The binder covers a mixed surface of YwiB, a putative beta-barrel protein from Lachnospiraceae. Nonpolar and aromatic side chains on the target's strands form a broad patch, bordered by loops that offer glutamates, phenylalanines and exposed backbone groups. The binder is a nanobody (VHH), which reaches this surface with its three CDR loops and part of its framework. All structures and binding effects described here are computed, and none is measured.

Target sequence: MTKDVLVSINGLQIARQSEEAEPVEVITAGDYYKKNNKHYVIYDEVTEGFAGTTKNIIKLQEDCVDITKRGITNVHMVFEKNKKNVTCYETPFGSLMLGINAKDIKITEEENDISVDVRYALELNYEHLADCTIKMAIQSKDGGDFHICS

Starting binder sequence: EVQLVESGGGLVQPGGSLRLSCAASGRTSDILLMGWYRQAPGKGRELVAGIFVINGSTGYADSVKGRFTISRDNAKNTLYLQMNSLRPEDTAVYYCAFDKYLGLFGPDSRYAYWGQGTLVTVSS

This is the structural model for those sequences.
């Protein structure tokens, strides 16, 4: 895995359960490093209508996905299989309590590709909101072709 | 599908007031965030005000705080923006947006429903 990576995240969102809902897609450049058998992915994001950025730190380890946002929005989302984690989601419009109950986590590591699949139940202010799936891909930039396909 | 129609824009003198309305039609039961954005000529679109549907919590851009008030009427499926003490720098096209995704980014133009806009001109 190179330091410069392409980050693809599908379905990292807060939305009510709906058959019509399309997963939110993020495709961006990021920085990768590995430390103490953990994968770290860092990327910056802009929020439409706001000046400045939000830094995202994704930490991947066996059976755990950790996503921290700091900036325009602030949250620390922890996905651990068969555990319910509660976090405060802070936004310019106020704060909400998120409940994250991960049901399944699959992390597949290859030389130039890390694939993550998370299935979880999402609560908003202690009430069930949706059953969700996140699909994430981290790909080396200089090691081959990037495929951004549906 | 949600359709949004803004109204209430116009020409007003500095210090004046306007009330914008955003009438929604279609299914809005899955909307989590409602907001007003504006775009001045030659500038990017900026957030003006937003409201969380689940608890009514609101937020405002610093440039309008204390002068503008966002509100909604659930029975009429309508979002409002009361604009007081208007200044020339408030001149812009104003858009309402309804978003069924909070995302971790706020409203995203790719996934929100948008109106066509209403022009507000604050001048002499």
């Amino acid at each position: 895995m190179t330091k410069d990576v392409l980050v693809s995240i599908n379905g990292l969102q807060i939305a009510r359960q709906s058959e019509e809902a399309e997963p939110v897609e993020v495709i961006t450049a990021g920085d990768y490093y590995k430390k103490n058998n953990k994968h770290y992915v860092i990327y910056d994001e802009v929020t439409e209508g706001f000046a400045g950025t939000t830094k995202n730190i994704i930490k991947l380890q066996e059976d755990c996905v950790d996503i921290t946002k700091r900036g325009i929005t602030n949250v620390h989302m922890v996905f651990e299989k068969n555990k319910k984690n509660v976090t405060c989601y802070e936004t310019p419009f106020g704060s909400l309590m998120l409940g994250i109950n991960a049901k399944d986590i699959k992390i597949t590591e290859e030389e130039n590709d890390i694939s993550v699949d998370v299935r979880y139940a999402l609560e908003l202010n202690y009430e069930h909101l949706a059953d969700c799936t996140i699909k994430m891909a981290i790909q080396s930039k200089d090691g081959g072709d990037f495929h951004i396909c549906s | 599908e949600v359709q949004l129609v803004e109204s209430g824009g116009g020409l007003v003198q500095p210090g004046g007031s306007l009330r914008l309305s955003c009438a929604a039609s279609g299914r809005t039961s899955d909307i989590l965030l409602m907001g007003w954005y504006r775009q001045a000529p030659g500038k990017g679109r900026e957030l003006v005000a937003g409201i969380f549907v689940i608890n009514g919590s609101t937020g405002y851009a610093d440039s309008v705080k204390g002068r503008f008030t966002i509100s909604r009427d659930n029975a009429k499926n309508t979002l409002y923006l009361q604009m007081n003490s208007l200044r020339p720098e408030d001149t812009a096209v104003y858009y309402c947006a309804f978003d069924k995704y909070l995302g971790l980014f706020g409203p995203d133009s790719r996934y929100a429903y948008w109106g066509q806009g209403t022009l507000v001109t604050v001048s002499s």

Numbering runs sequentially along each chain and follows no antibody scheme. At the start, CDR1 lies against target I14 to R16, CDR2 covers target T91 to L96, and CDR3 spreads across target I14, V24, E48 and Y89. Each design is made from, and compared with, the parent sequence, meaning the highest-ranked binder so far.

## Design 1

The substitutions are G to E at position 59 in CDR2 and L to W at position 104 in CDR3. The glycine grazes target P92 and F93, while the leucine sits among target L12, I14, K69, M77 and Y89. The design ranks far lower. The glutamate packs against P92 and F93, and the tryptophan keeps the leucine's partners while adding target V75 and a hydrogen bond to the L12 backbone. Charge beside nonpolar rings, or the bulk of the indole, may outweigh these added contacts.

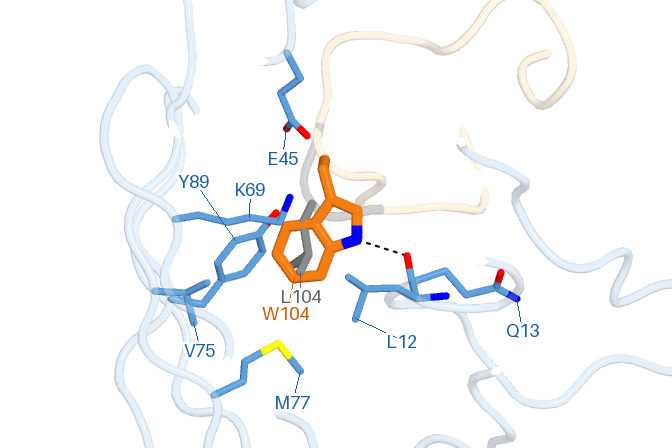
L to W at position 104 near target L12, K69, M77 and Y89, with the old side chain gray, the new one orange and target residues blue. Here and below, any dashes link polar atoms that lie close in one sampled model; the text goes by what most predictions agree on, which may be fewer bonds.

## Design 2

CDR2 takes N to Y at position 55 and T to W at position 58. The asparagine lightly touches target S95, L96 and N125, as the threonine does target F93. This pair ranks far below the parent sequence. The tyrosine rests on target L96, L124 and N125, but the tryptophan gains nothing, and hydrogen bonds to the target backbone at G49 and F93 disappear. The larger rings may displace their neighbours.

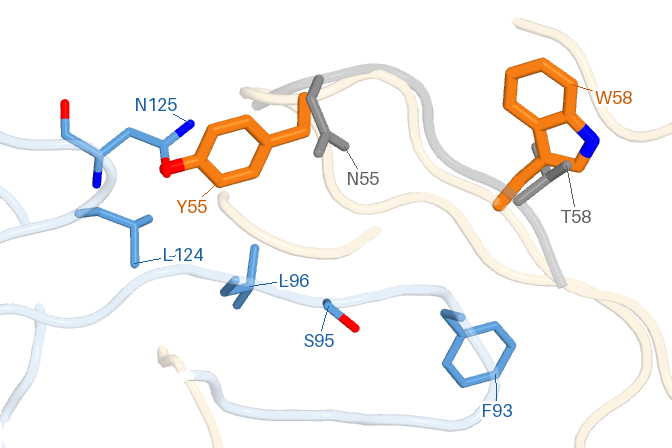
N to Y at position 55 and T to W at position 58, with target F93, L96, L124 and N125.

## Design 3

L to A at position 33 in CDR1 shortens a side chain lying on target F93, and L to F at position 104 replaces the leucine beside target I14, M77 and Y89. The ranking is about the same, and the parent sequence is retained. The alanine still reaches F93, whereas the phenylalanine has no lasting contact. Binder L32 gains target L129, but the contacts do not explain why the loss at position 104 costs so little.

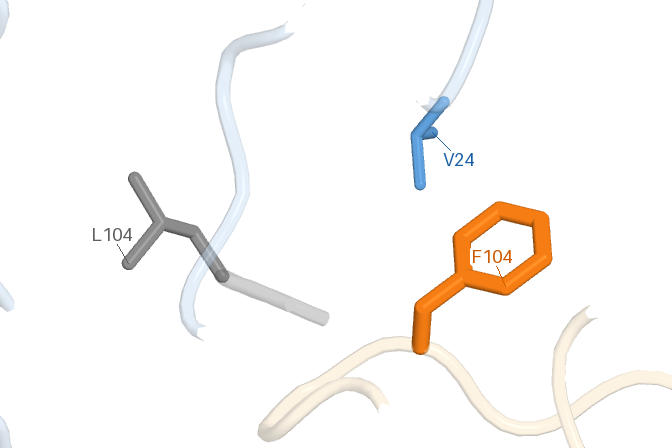
L to F at position 104 with target V24, the old binder overlaid on the new pose.

## Design 4

CDR3 receives K to T at position 100 and Y to A at position 101. The lysine skims target I14 and A15, while the tyrosine covers target Q13, A15 and V24 and hydrogen-bonds to the E22 backbone. The result ranks far lower. The threonine remains marginal, the alanine keeps only Q13, and binder L32 leaves I14 and A15. Removal of the aromatic ring is the likelier cause.

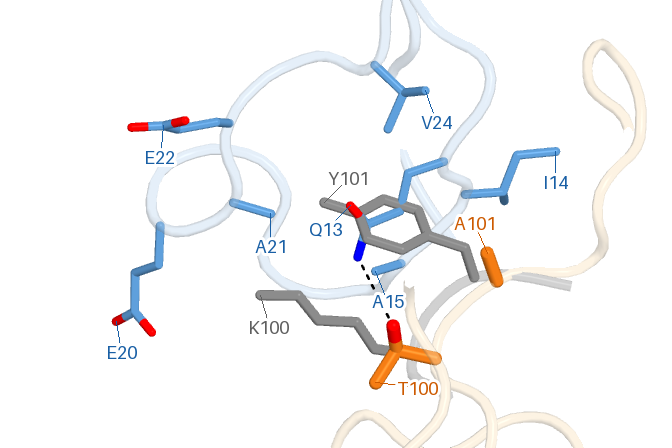
Y to A at position 101 and K to T at position 100, with target Q13, A15, E22 and V24.

## Design 5

S to A at position 57 in CDR2 is paired with G to S at position 106 in CDR3. The original serine hydrogen-bonds to the backbone of target F93, and the glycine brushes target T47. This design ranks lower. Neither new residue holds a contact, and binder L104 comes away from target L12, I14 and M77. The missing hydroxyl or a less flexible CDR3 could be responsible.

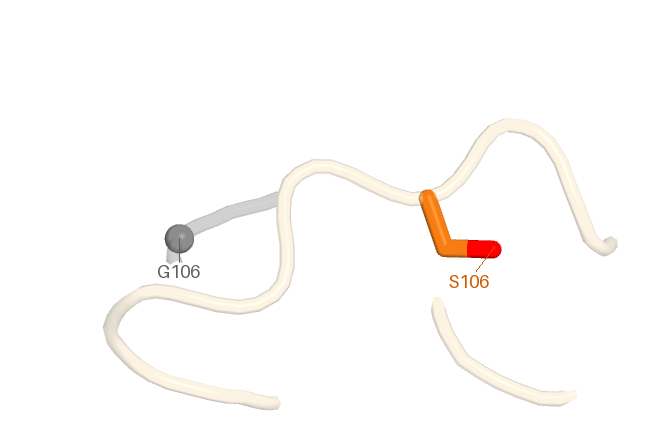
G to S at position 106, with the old binder overlaid on the new pose and no target residue near enough to draw.

## Design 6

Here the substitutions are R to K at position 27 in CDR1 and Y to L at position 111 in CDR3. The arginine forms a salt bridge with target E20, and the tyrosine lies on target V24 and bonds to the E25 backbone. A lower ranking follows. The lysine keeps the charge but loses the bridge, and the leucine scarcely reaches V24. Both replacements may be too short to maintain the original contacts.

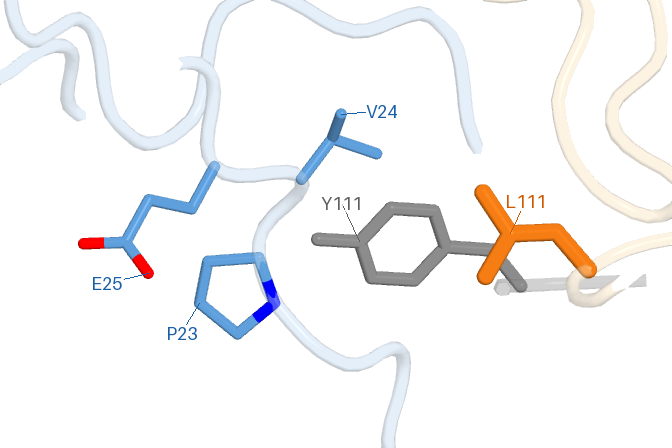
Y to L at position 111, beside target P23, V24 and E25.

## Design 7

S to N at position 57 accompanies Y to W at position 111. The old residues hydrogen-bond to the target backbone at F93 and E25, respectively, and the tyrosine also meets target V24. The combination ranks far lower. The asparagine bonds to the backbone of target S95 instead, the tryptophan finds no stable partner, and binder Y101 loses V24. In this pose, the loosened hold around V24 plausibly contributes.

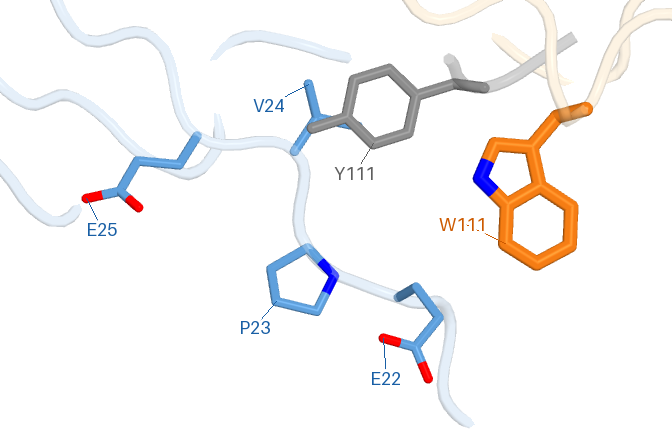
Y to W at position 111, with target E22 to E25.

## Design 8

This design combines L to D at position 32 in CDR1 with G to F at position 103 in CDR3. The leucine lies along target I14, A15 and R16, and the glycine backbone hydrogen-bonds to target Y89. It ranks far lower. The binder cannot be placed reliably, so its new contacts are unknown. Charge at a packing position and crowding within CDR3 are both possible causes.

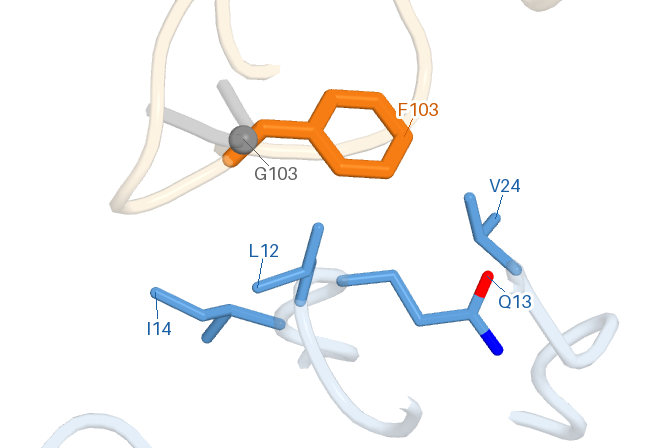
G to F at position 103, with target L12, Q13, I14 and V24.

## Design 9

F to Y at position 52 in CDR2 comes with D to S at position 108 in CDR3. The phenylalanine rests on target T91, F93, G94 and L96, while the aspartate has no regular partner. The design ranks higher, and both substitutions enter the parent sequence.

The tyrosine keeps the packing against F93, G94 and L96 and hydrogen-bonds to T91, while the serine stays clear of the target. Binder N55 and S57 gain bonds to the backbone of target S95, although binder L32 leaves target I14 and A15 and binder R45 loses its salt bridge with target E48. The added hydroxyl probably helps seat CDR2, but removing a negative charge from a binder facing an acidic target could also help.

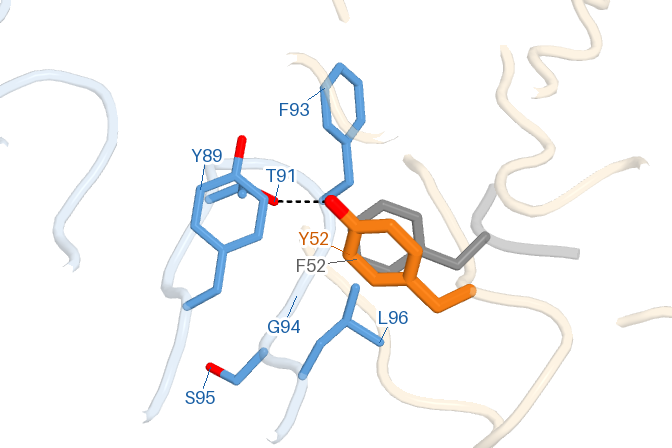
F to Y at position 52, with target T91, F93, G94 and L96.

## Design 10

The substitutions are Y to R at position 52 and Y to W at position 101. The first tyrosine bonds to target T91 and covers F93, G94 and L96, and the second now lies on target Q13 and I14. Together they rank far lower. No dependable model of the complex emerges, so any reason is tentative: arginine may suit the largely nonpolar site poorly, or tryptophan may not fit.

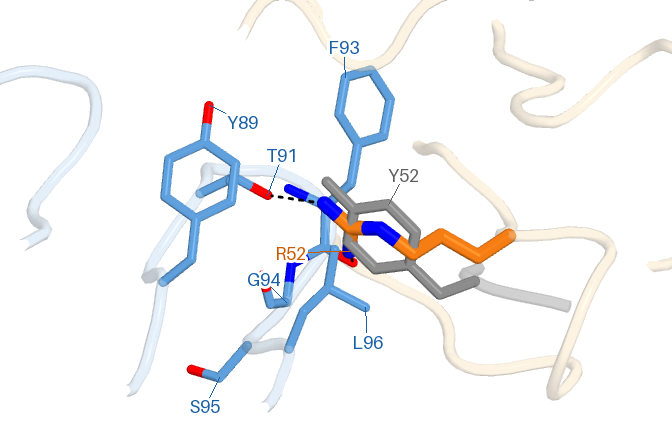
Y to R at position 52, with target Y89, T91, F93 and L96.

## Design 11

L to I at position 33 is joined by Y to Q at position 52. Both old residues press against target F93, and the tyrosine also engages target T91, G94 and L96. This variant ranks lower than the parent sequence. The isoleucine retains F93, while the glutamine bonds to T91 and the G94 backbone and still meets F93 and L96. Such similar contacts explain little, though a flexible amide may support CDR2 less well than a ring, since binder S57 loses its bond to target S95.

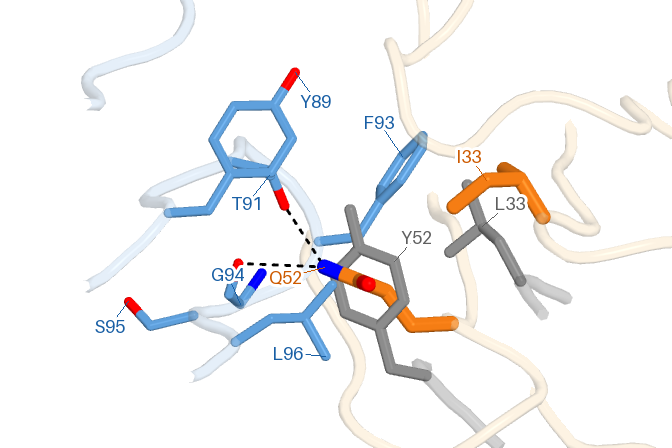
Y to Q at position 52 and L to I at position 33, with target T91, F93, G94 and L96.

## Design 12

The binder takes G to T at position 59 and, in CDR3, S to L at position 109. The glycine now pairs backbone to backbone with target F93, and the serine hydrogen-bonds to target E48. The ranking is far lower. The threonine packs against target P92 and F93 and bonds to the P92 backbone, the leucine only grazes E48, and binder N55 and S57 lose their bonds to target S95. A side chain at position 59 may push CDR2 out of register, consistent with design 1, though the lost E48 bond could matter too.

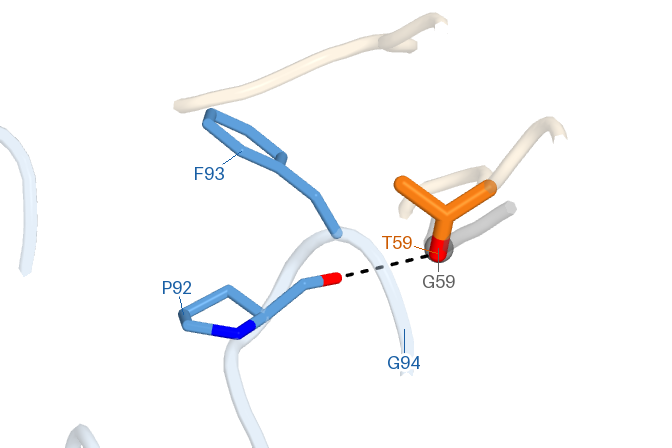
G to T at position 59, beside target P92, F93 and G94.

## Design 13

CDR3 receives G to R at position 103 and P to L at position 107. In the parent sequence the glycine just reaches target Y89, and the proline has no persistent contact. This design ranks higher, and both substitutions are carried forward. The arginine hydrogen-bonds to target Q13 and, through its backbone, to Y89, while the leucine brushes target E45. Binder L102 gains target L129, and binder Y111 gains target F93. The new bonds may anchor CDR3, and removing the proline may let the loop settle differently.

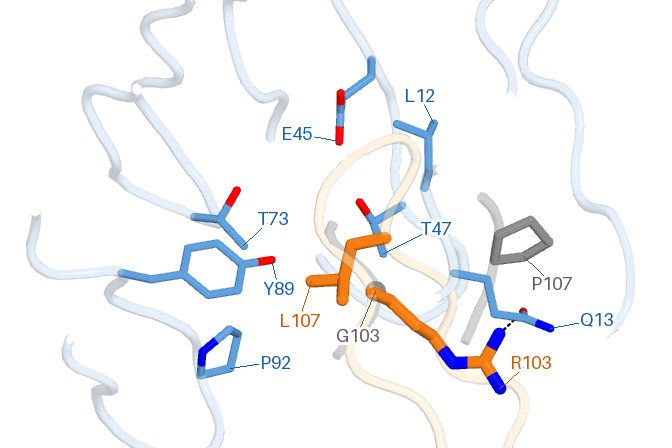
P to L at position 107 and G to R at position 103, with target Q13, E45 and Y89 and the old binder overlaid on the new pose.

## Design 14

L to N at position 33 is combined with L to V at position 104. The first leucine lies on target F93, and the second meets target I14 and Y89 and pairs with the L12 backbone. The pair ranks far lower. The asparagine keeps only faint contact with F93, whereas the valine retains L12 and I14, adds target M77 and bonds to Y89 through its backbone. A polar amide probably suits F93 poorly, as alanine and isoleucine both preserve that packing, but the shorter valine may share the cost.

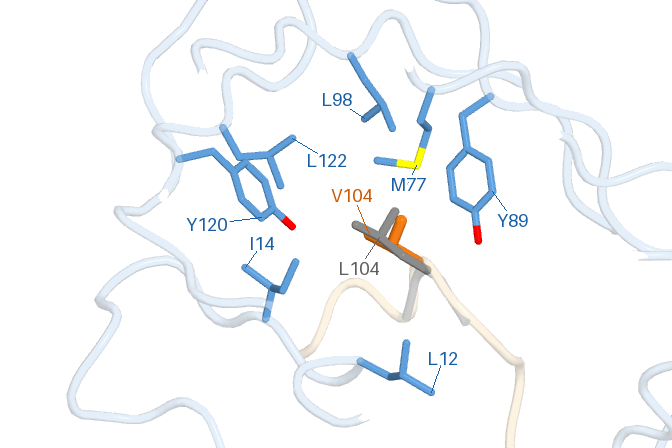
L to V at position 104, with target L12, I14, M77 and Y89.

## Design 15

The CDR2 substitutions are I to G at position 54 and T to N at position 58. The isoleucine rests against target N125, and the threonine skims target F93 and G94. The result ranks lower. The glycine loses contact, the asparagine pairs with the F93 backbone, and the binder shifts, breaking the bonds from its N55 and S57 to target S95. The isoleucine may therefore help brace this loop.

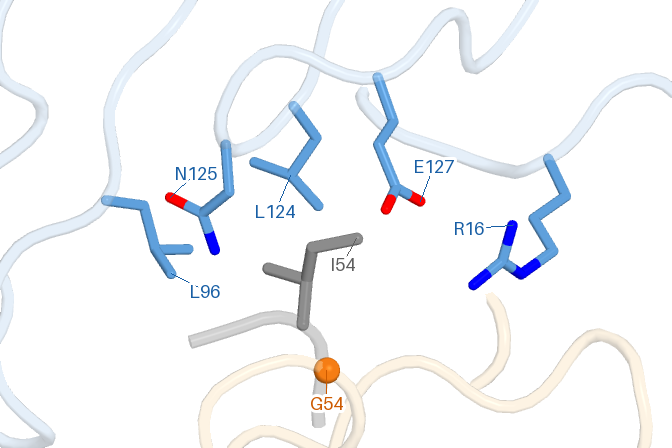
I to G at position 54, with target L96, L124 and N125.

## Design 16

I to E at position 54 accompanies N to S at position 55. Both old residues touch target N125, and the asparagine also bonds to the backbone of target S95. This design ranks far below the parent sequence. The glutamate hydrogen-bonds to N125 but sits near target E127, and the serine has no lasting partner. The pose moves, and binder R103 loses its bond to target Q13. Charge repulsion and the loss of bonding to S95 are both plausible causes.

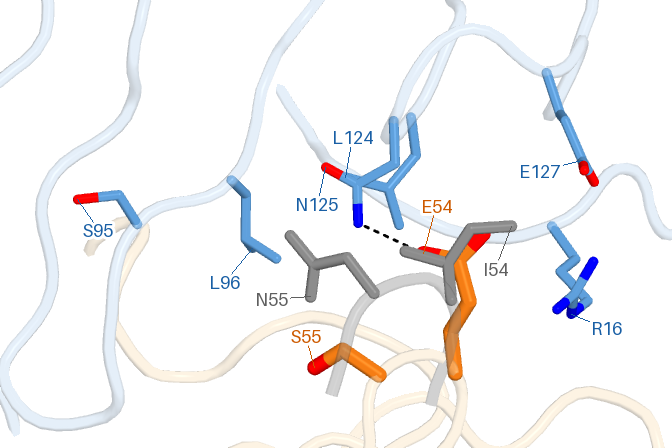
I to E at position 54 and N to S at position 55, with target S95, N125 and E127.

## Design 17

V to P at position 53 in CDR2 is paired with Y to W at position 111. The valine makes no consistent contact, and the tyrosine now lies on target F93. The design ranks higher, and both substitutions are kept. The proline stays off the target, the tryptophan remains on F93, and binder L107 gains target P92 and F93. Proline may stiffen CDR2, while the indole may improve packing around F93. The same tryptophan finds no partner in design 7, which suggests that its value depends on how CDR3 sits.

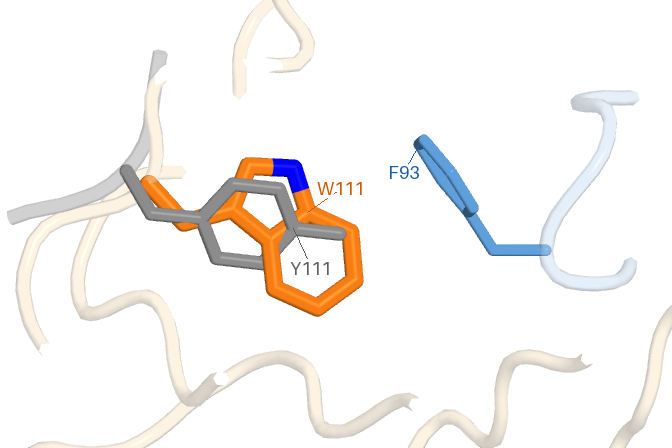
Y to W at position 111, with target F93.

## What the predictions favor

Design 17 is the best overall, ranking far higher than the starting binder, with a confidently predicted interface. It differs from the start in carrying Y52, P53, R103, L107, S108 and W111.

Final binder sequence: EVQLVESGGGLVQPGGSLRLSCAASGRTSDILLMGWYRQAPGKGRELVAGIYPINGSTGYADSVKGRFTISRDNAKNTLYLQMNSLRPEDTAVYYCAFDKYLRLFGLSSRWAYWGQGTLVTVSS

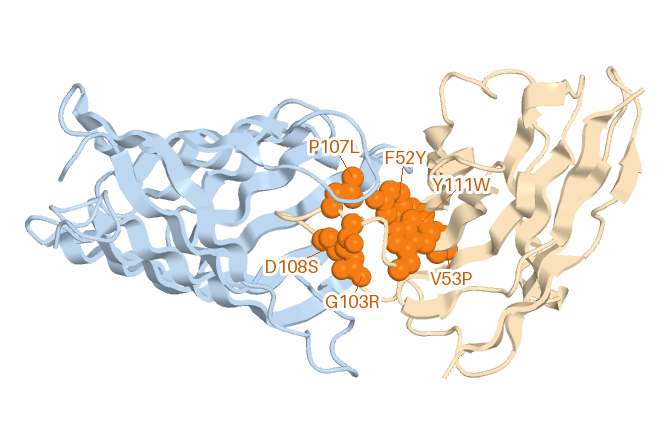
The whole final complex, with the target pale blue, the binder pale orange and side chains that differ from the start as orange spheres.

The predictions favor a nonpolar enclosure for target F93, supplied by binder L33, L47, Y52, L107 and W111. At position 52 they favor a ring with a hydroxyl, able both to pack and to bond to target T91. The adjoining target backbone is held by small residues, with binder G59 pairing with F93 and polar N55 and S57 bonding to S95, while binder I54 provides a nonpolar contact with target L124.

In CDR3, the favored pattern places aromatic Y101 and hydrogen-bonding R103 at target Q13. Hydrophobic L102, L104 and F105 cover the patch that includes target I67, M77, Y89, L98 and L129, and binder S109 and R110 offer polar and positive partners to target E48.

The predictions argue against acid at position 54 near target E127, a polar residue at 33, a side chain at 59, loss of the rings at 52 or 101, and extra bulk that costs backbone hydrogen bonds. Because the substitutions come in pairs, each preference is an inference, and it may hold only while the surrounding loops keep a similar pose.